A phenylalanine on a helix of Cro, a modular protein from Enterobacterales, lay amid the site targeted here. Aliphatic side chains around it formed a hydrophobic patch, bordered by polar groups that included an aspartate and a loop asparagine. All structures were computed, and every statement about binding is a prediction drawn from a modeled interface rather than a measurement.

Target sequence: MKNSVIKKVIDIAGSQAKLAQVLGCAQSLISVWLYGKKRVSVSRVPDIVVFSNGAVQAHELRPDLPTVFPPPEKPLNKFPITTGGG

Starting nanobody (VHH): EVQLLESGGGEVQPGGSLRLSCAASGFDIFLNAMSWYRQAPGKQREWVSTILGMTTIKYAESVKGRFTISRDNAKNTLYLQMSSLRAEDTAVYYCARGRSIRLFENPEDVDVWGQGTLVTVKP

A model of the two together, with the target as the first chain:
Amino acid sequence: MKNSVIKKVIDIAGSQAKLAQVLGCAQSLISVWLYGKKRVSVSRVPDIVVFSNGAVQAHELRPDLPTVFPPPEKPLNKFPITTGGG
Amino acid sequence: EVQLLESGGGEVQPGGSLRLSCAASGFDIFLNAMSWYRQAPGKQREWVSTILGMTTIKYAESVKGRFTISRDNAKNTLYLQMSSLRAEDTAVYYCARGRSIRLFENPEDVDVWGQGTLVTVKP
């Protein structure tokens, strides 16, 4: 099952190889992200957001890390769900 | 094989306009952070403007509102439209490719420089 968020970034760059070139990484890393074998690397999230000019957002790339990459304030104006019994 | 070639420099009166061009070869400008820098005599090279990706654009405060960066991806050419020129804008202007897409405001962030084109604003 393909990651639709990463597919969108790949389409913006033109290919997996071109996205790898943009990010300075191996094409195989793009492939493992696309096919869901690994999550997008946290360190590369800002580069992807900047490259796409926000067409793909940080919280979409790593929805499992909402405290690091919170969704836009419109749905969640108040901060944060940091803790607790979670 | 990677080359950047600037053109369009010249002499202009204060308040005038010039358009600089930078023809790139050996790589796709869309896939890189592309910048203009300038160096006035006796000064350090300073960042002017950057364009990258899906039209993320930034300007140095000193040129904001007067300069416009753009590019033509089909021609692989970067542009700087300069207007309301002042004597302080006199410099050699350099086209530059950034080492990465997240770091582009310092000369240390550049991996390829053009040879430069001189802009002179007469006093």
């Amino acid at each position: 099952m393909k990651n639709s968020v990463i597919k969108k970034v790949i389409d913006i760059a033109g290919s997996q190889a071109k996205l790898a070139q943009v990010l300075g990484c191996a094409q195989s890393l793009i492939s493992v992200w696309l096919y869901g074998k690994k999550r997008v690397s946290v360190s590369r999230v800002p580069d992807i957001v900047v490259f796409s000019n926000g067409a793909v957002q940080a919280h979409e790339l790593r929805p499992d890390l909402p405290t690091v990459f919170p969704p836009p304030e419109k749905p969640l104006n108040k901060f944060p769900i940091t803790t607790g019994g979670g | 094989e990677v080359q950047l070639l600037e053109s369009g420099g010249g002499e202009v009166q204060p308040g005038g306009s010039l358009r600089l061009s930078c023809a790139a070869s050996g790589f796709d400008i869309f896939l890189n952070a592309m910048s203009w820098y300038r160096q006035a005599p006796g000064k350090q090279r300073e960042w002017v403007s950057t364009i990258l990706g899906m039209t993320t654009i930034k300007y140095a405060e000193s040129v904001k509102g007067r300069f416009t960066i753009s590019r033509d991806n089909a021609k692989n050419t970067l542009y700087l439209q300069m207007s309301s020129l002042r004597a302080e804008d006199t410099a050699v202007y350099y086209c530059a490719r950034g080492r990465s897409i997240r770091l582009f405001e310092n000369p240390e962030d550049v991996d390829v420089w053009g040879q430069g084109t001189l802009v002179t604003v007469k006093p």

Residues were numbered sequentially along each chain, not by an antibody scheme. In the starting model, the binder's CDR1 placed F30 against target I12 and F51, and L31 against target K18, Q21 and V22. CDR2 met the target's V50 to N53 segment through L52, M54 and T56. In CDR3, I101 rested on target V22, D47 and F51, and R102 paired with target D47. Each step introduced binder mutations into the template, meaning the best design up to that point, and was judged against it.

Step 1 combined M54A+S100R+E108D. M54 lay against target I12 and S52, and its backbone hydrogen-bonded to target F51 and N53; S100 and E108 in CDR3 had no lasting contacts. The variant was predicted to bind worse and could not be placed reliably. Lost methionine packing was a plausible cause, although the mutations were not separated.

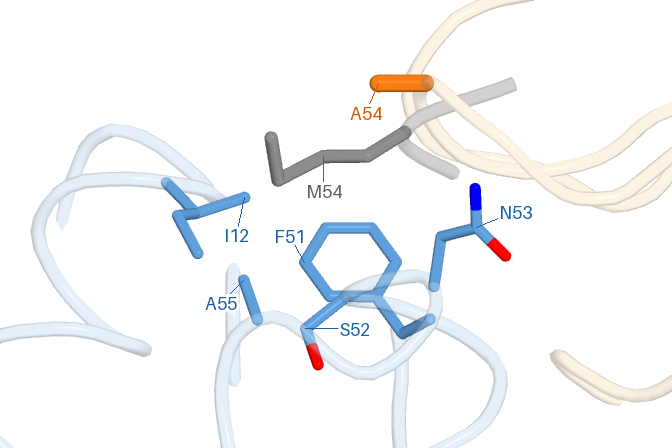
M54A overlaid on the template pose, with the old side chain gray, the new one orange and target I12, F51, S52, N53 and A55 blue. Dashes in these pictures mark polar contacts in a single prediction; the text follows the consensus of the predictions, so the two can differ.

Step 2 introduced D28E in CDR1, where the aspartate only grazed target K18. This mutation underperformed in silico and gave no dependable pose. It preserved the charge while adding a methylene, and so faint a contact did not explain the loss.

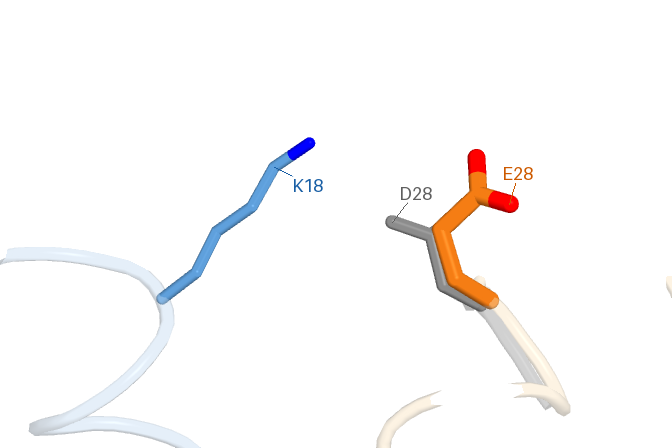
D28E on the template pose, beside target K18.

In step 3, D28G removed the same side chain from the vicinity of target K18. The change was expected to hurt, and the binding geometry was uncertain. Since glutamate had also fallen short, the shape of aspartate may have mattered to the loop beyond its charge.

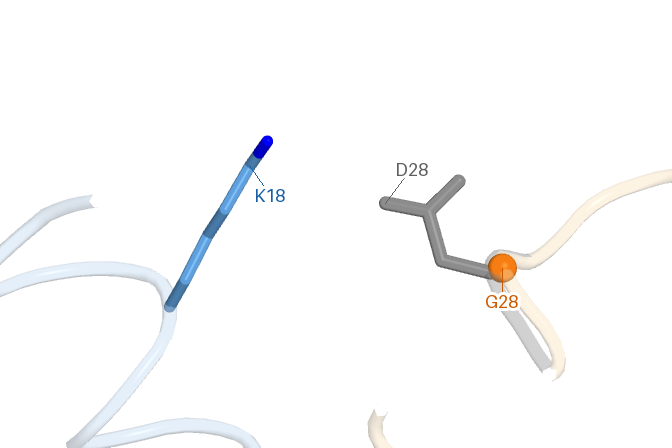
D28G on the template pose, with target K18.

Step 4 tested F30L, replacing the ring that sat against target I12 and F51. It was predicted to be strongly deleterious. No reliable pose emerged; leucine, though hydrophobic, probably lacked the broad, flat face that suited this pair.

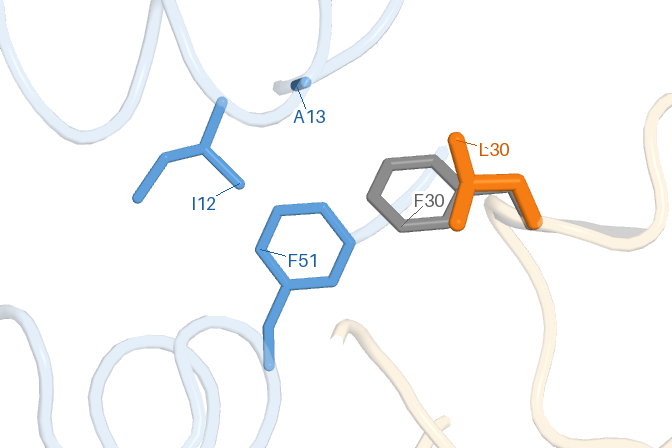
F30L overlaid on the template pose near target I12, A13 and F51.

Step 5 made T56S in CDR2, where threonine hydrogen-bonded to target N53 and the backbone of target V50. By the model, this variant was far less likely to bind, and its contacts were unresolved. Serine kept the hydroxyl, so the missing methyl may have helped to orient that group in this version of the loop.

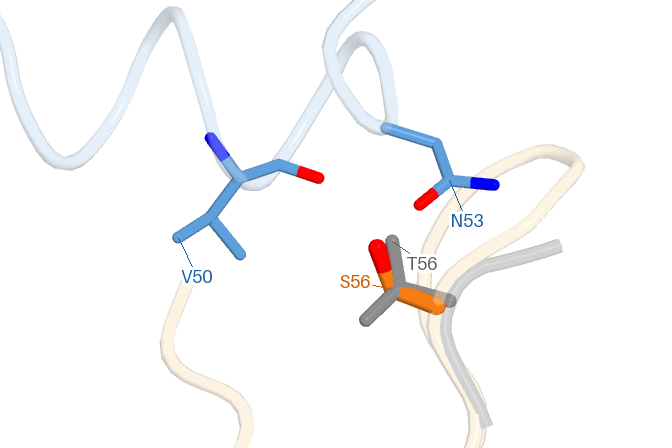
T56S on the template pose, with target V50 and N53.

Step 6 examined T55A, at a CDR2 residue in marginal contact with target N53. The mutation was predicted to be beneficial and entered the template. Alanine likewise only brushed N53, leaving the gain unexplained by direct contact, though removing a β-branched residue may have eased the loop's conformation.

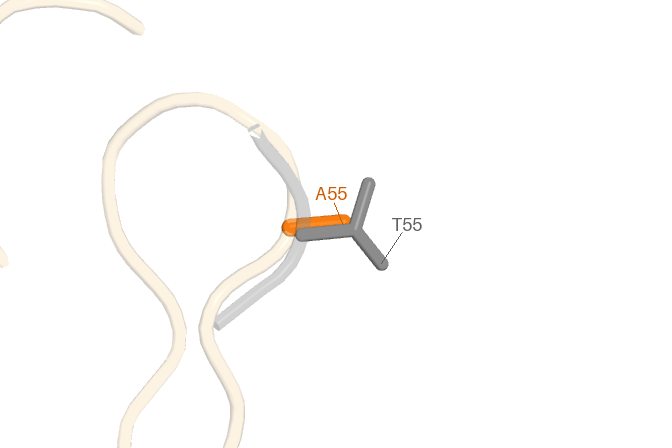
T55A, with no target residue near enough to be drawn.

Step 7 introduced M54S, shortening the side chain that lay on target I12 and S52. The variant was predicted to bind much worse and had no trustworthy placement. Serine could in principle have kept the backbone hydrogen bonds, which suggested that the long nonpolar side chain itself was important.

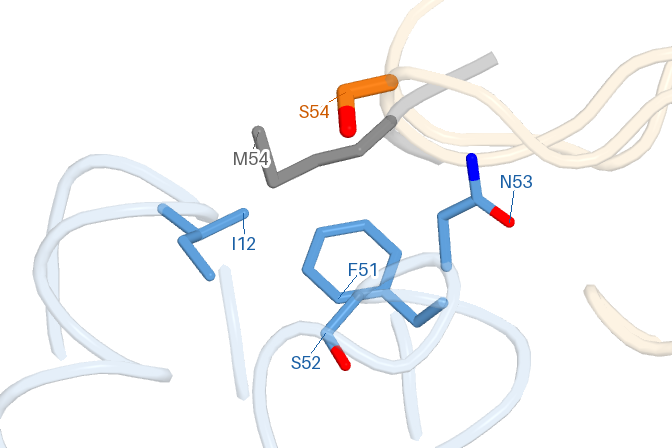
M54S on the template pose, among target I12, F51, S52 and N53.

In step 8, F30W enlarged a ring that, in the current template, rested on target F51. It underperformed by a wide margin in silico, with no well-defined pose. Aromatic character alone appeared insufficient, perhaps because the indole was too bulky for the space.

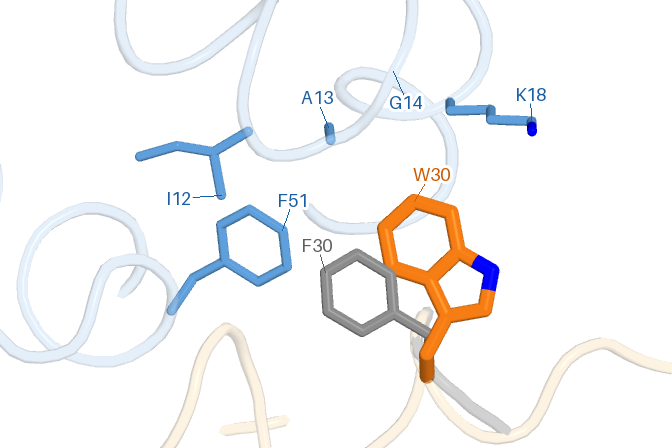
F30W overlaid on the template pose near target I12, A13, G14, K18 and F51.

Step 9 altered CDR2 with L52A+M54P+A55S. L52 contacted target V50, M54 engaged target I12 and the F51 to N53 stretch, and binder A55 skimmed target N53. The combination was expected to hurt severely, and its contacts could not be assigned. Proline lacks a backbone NH and alanine offers little packing surface, but neither could be singled out as the cause.

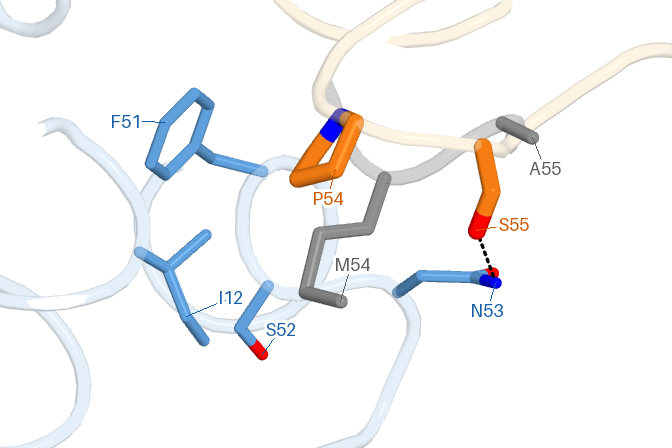
M54P and A55S with target I12, F51, S52 and N53.

Step 10 tested F30M at the ring adjoining target F51. Predicted binding was much worse, and the model settled on no clear arrangement. A flexible thioether chain presumably could not reproduce the packing of a rigid phenyl group.

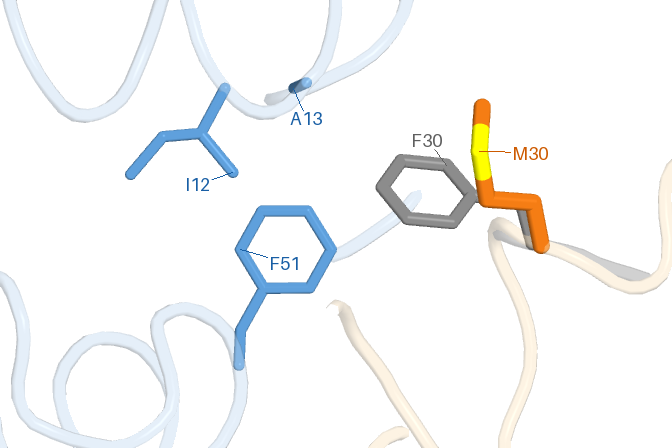
F30M on the template pose, with target I12, A13 and F51.

Step 11 made L31K, where leucine nestled against target K18 and V22. The model rated this variant far less likely to bind and left its position in doubt. A likely reason was that the mutation brought a positive charge next to both a target lysine and a nonpolar valine.

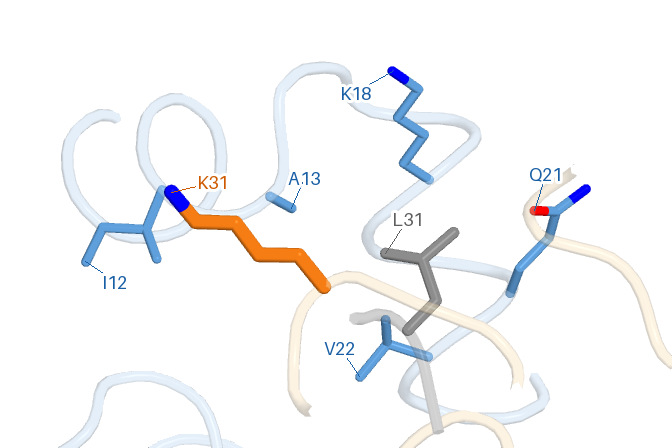
L31K near target I12, A13, K18, Q21 and V22.

In step 12, R102E reversed the charge of the CDR3 residue that lay along target D47 and formed a salt bridge with it. The effect was predicted to be highly deleterious. No credible pose was obtained, consistent with an attractive ion pair giving way to repulsion between carboxylates.

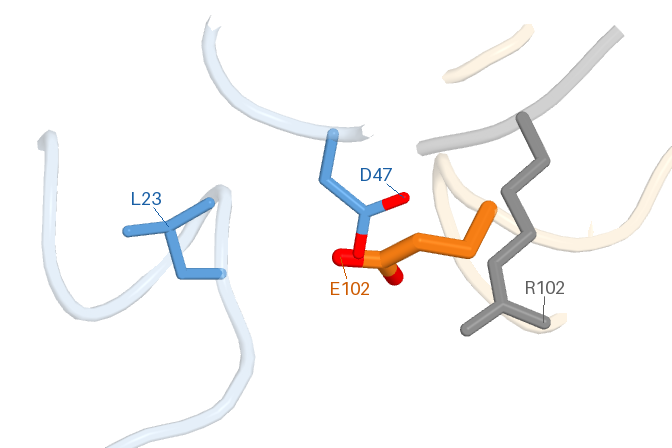
R102E overlaid on the template pose beside target L23 and D47.

Step 13 combined L31W+T56I+I101E. L31 touched target K18 and V22, T56 hydrogen-bonded to target V50 and N53, and I101 covered target V22, D47 and F51. The variant greatly underperformed in silico and could not be positioned with confidence. Added bulk, a lost hydroxyl and a new acid near target D47 could each have contributed.

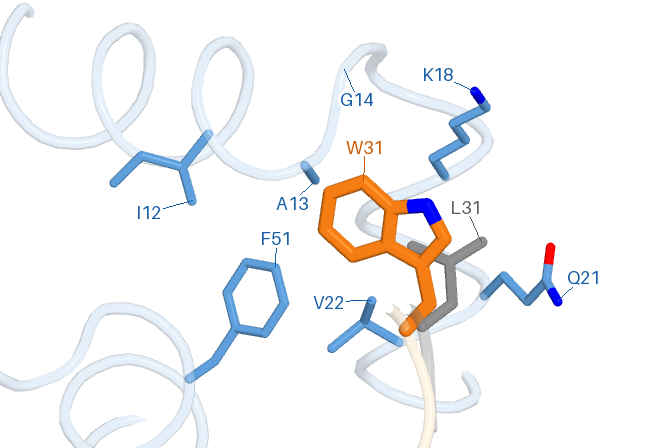
L31W on the template pose, with target residues including K18, Q21, V22 and F51.

Step 14 introduced R102Y at the salt-bridge partner of target D47. It was expected to hurt substantially, and the resulting geometry was unreliable. Together with step 12, this suggested that the position needed a positive charge, for which a large neutral side chain was no substitute.

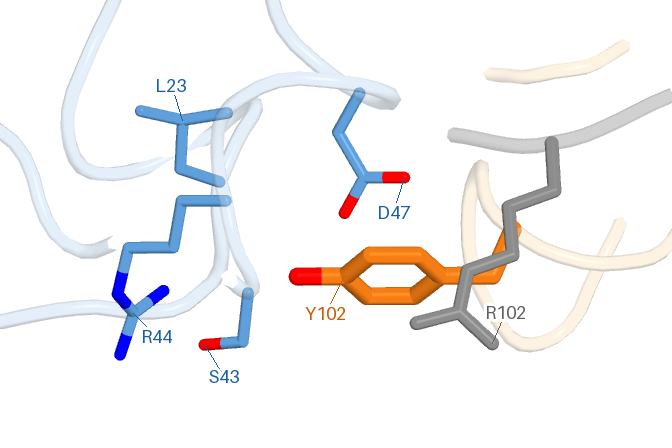
R102Y on the template pose, near target L23, S43, R44 and D47.

Step 15 tested L52I at the CDR2 leucine that leaned on target V50. The variant outperformed the template in silico and replaced it. Isoleucine contacted the same valine, so the gain may have come from a closer fit or from a steadier strand, as β-branched residues favor extended backbones.

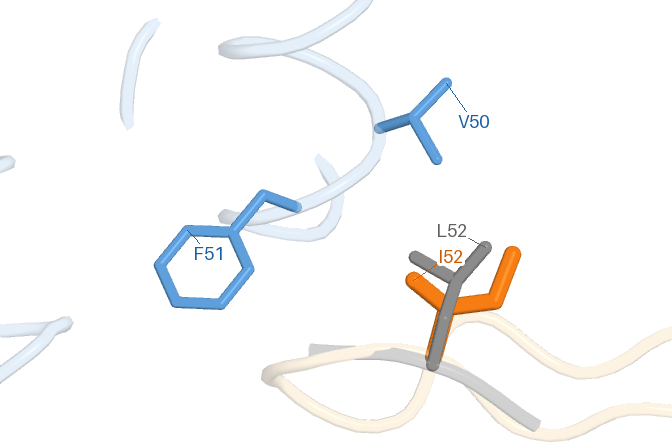
L52I beside target V50 and F51.

In step 16, I52Y exchanged that isoleucine, still against target V50, for an aromatic residue. Binding became far less likely by the model, and no firm pose was found. The space beside the valine probably suited a compact aliphatic group better than a phenol ring.

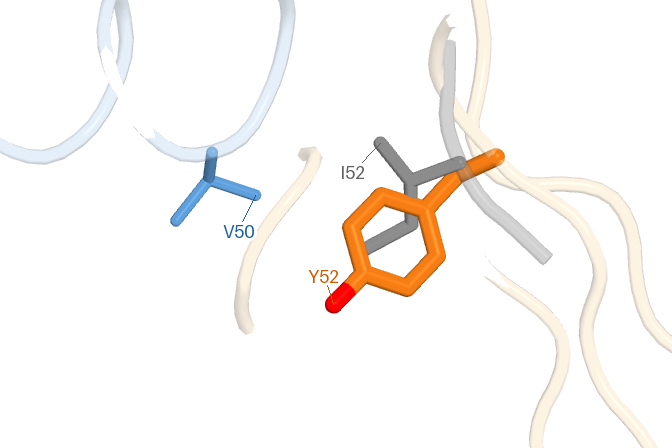
I52Y with target V50.

Step 17 combined N32Y+A55S+T56S. N32 in CDR1 scarcely reached target Q21, the backbone of binder A55 now hydrogen-bonded to target N53, and T56 bonded to target V50 and N53. The variant was predicted to bind better, and all three mutations were carried forward. Y32 gained a hydrogen bond to Q21, both serines preserved the existing bonds, and S56 also packed against V50. Tyrosine's longer reach may have helped, but no variant isolated it. Because T56S alone had been strongly disfavored in step 5, its cost was apparently either offset or altered by the changed surroundings.

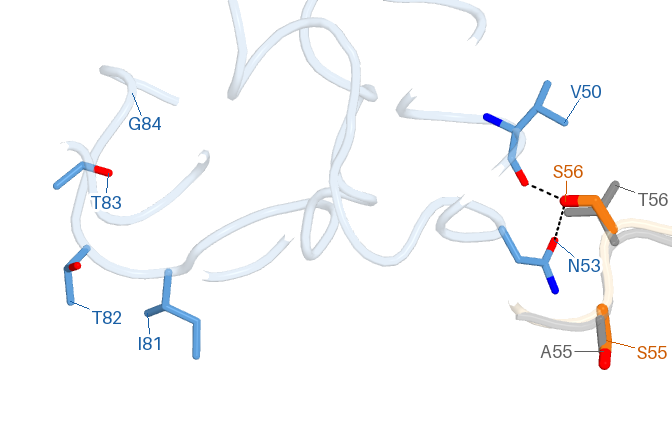
T56S and A55S with target V50, N53 and I81 to G84.

Step 18 made F30R, where phenylalanine again contacted both I12 and F51 of the target. The mutation was predicted to be very deleterious and yielded no dependable complex. Burying a charged guanidinium group against these nonpolar residues would probably have been costly.

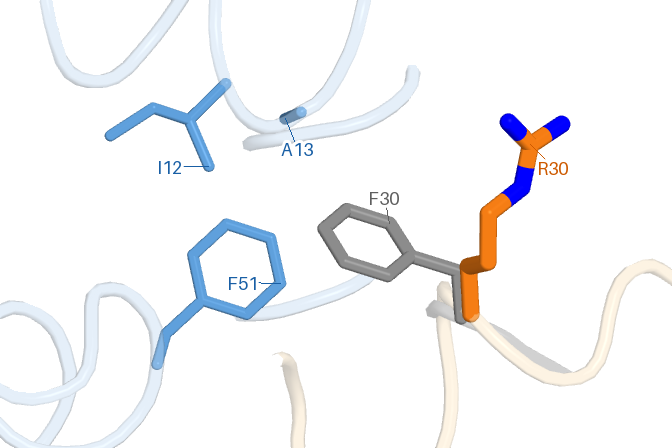
F30R overlaid on the template pose near target I12, A13 and F51.

The best design overall was that of step 17, which differed from the start by N32Y+L52I+T55S+T56S. It was predicted to bind far better than the starting nanobody, although its interface was modeled with only moderate confidence.

Final sequence: EVQLLESGGGEVQPGGSLRLSCAASGFDIFLYAMSWYRQAPGKQREWVSTIIGMSSIKYAESVKGRFTISRDNAKNTLYLQMSSLRAEDTAVYYCARGRSIRLFENPEDVDVWGQGTLVTVKP

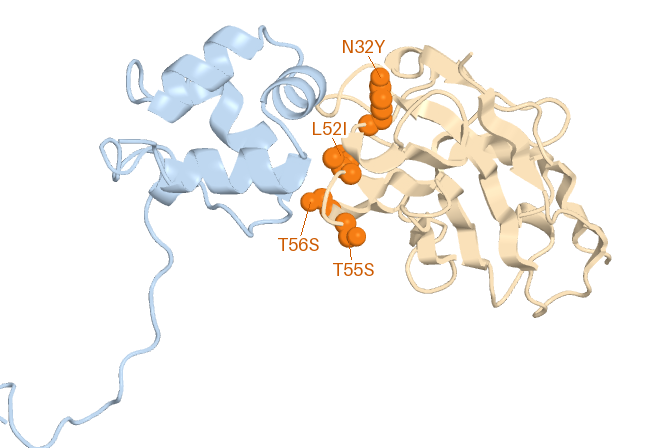
The final complex, with the target pale blue, the binder pale orange and side chains that differ from the start shown as orange spheres.

Taken together, the predictions favored closely fitted nonpolar side chains over the target's hydrophobic patch. These were phenylalanine at binder position 30 against target I12 and F51, leucine at 31 against target K18 and V22, isoleucine at 52 against target V50, and methionine at 54 against target I12 and S52. Binder I101 also covered target V22 and D47, but was never varied alone. At the polar rim, the favored design paired R102 with target D47, despite the nearby positive charge of target R44. It also offered CDR2 backbone hydrogen bonds to target F51 and N53, a hydroxyl at 56 to target V50 and N53, and Y32 to target Q21, with Y32, S55 and S56 supported only as a set. The predictions disfavored every tested replacement of binder F30 or D28, as well as lysine at 31, tyrosine at 52, a short side chain at 54 and loss of the positive charge at 102.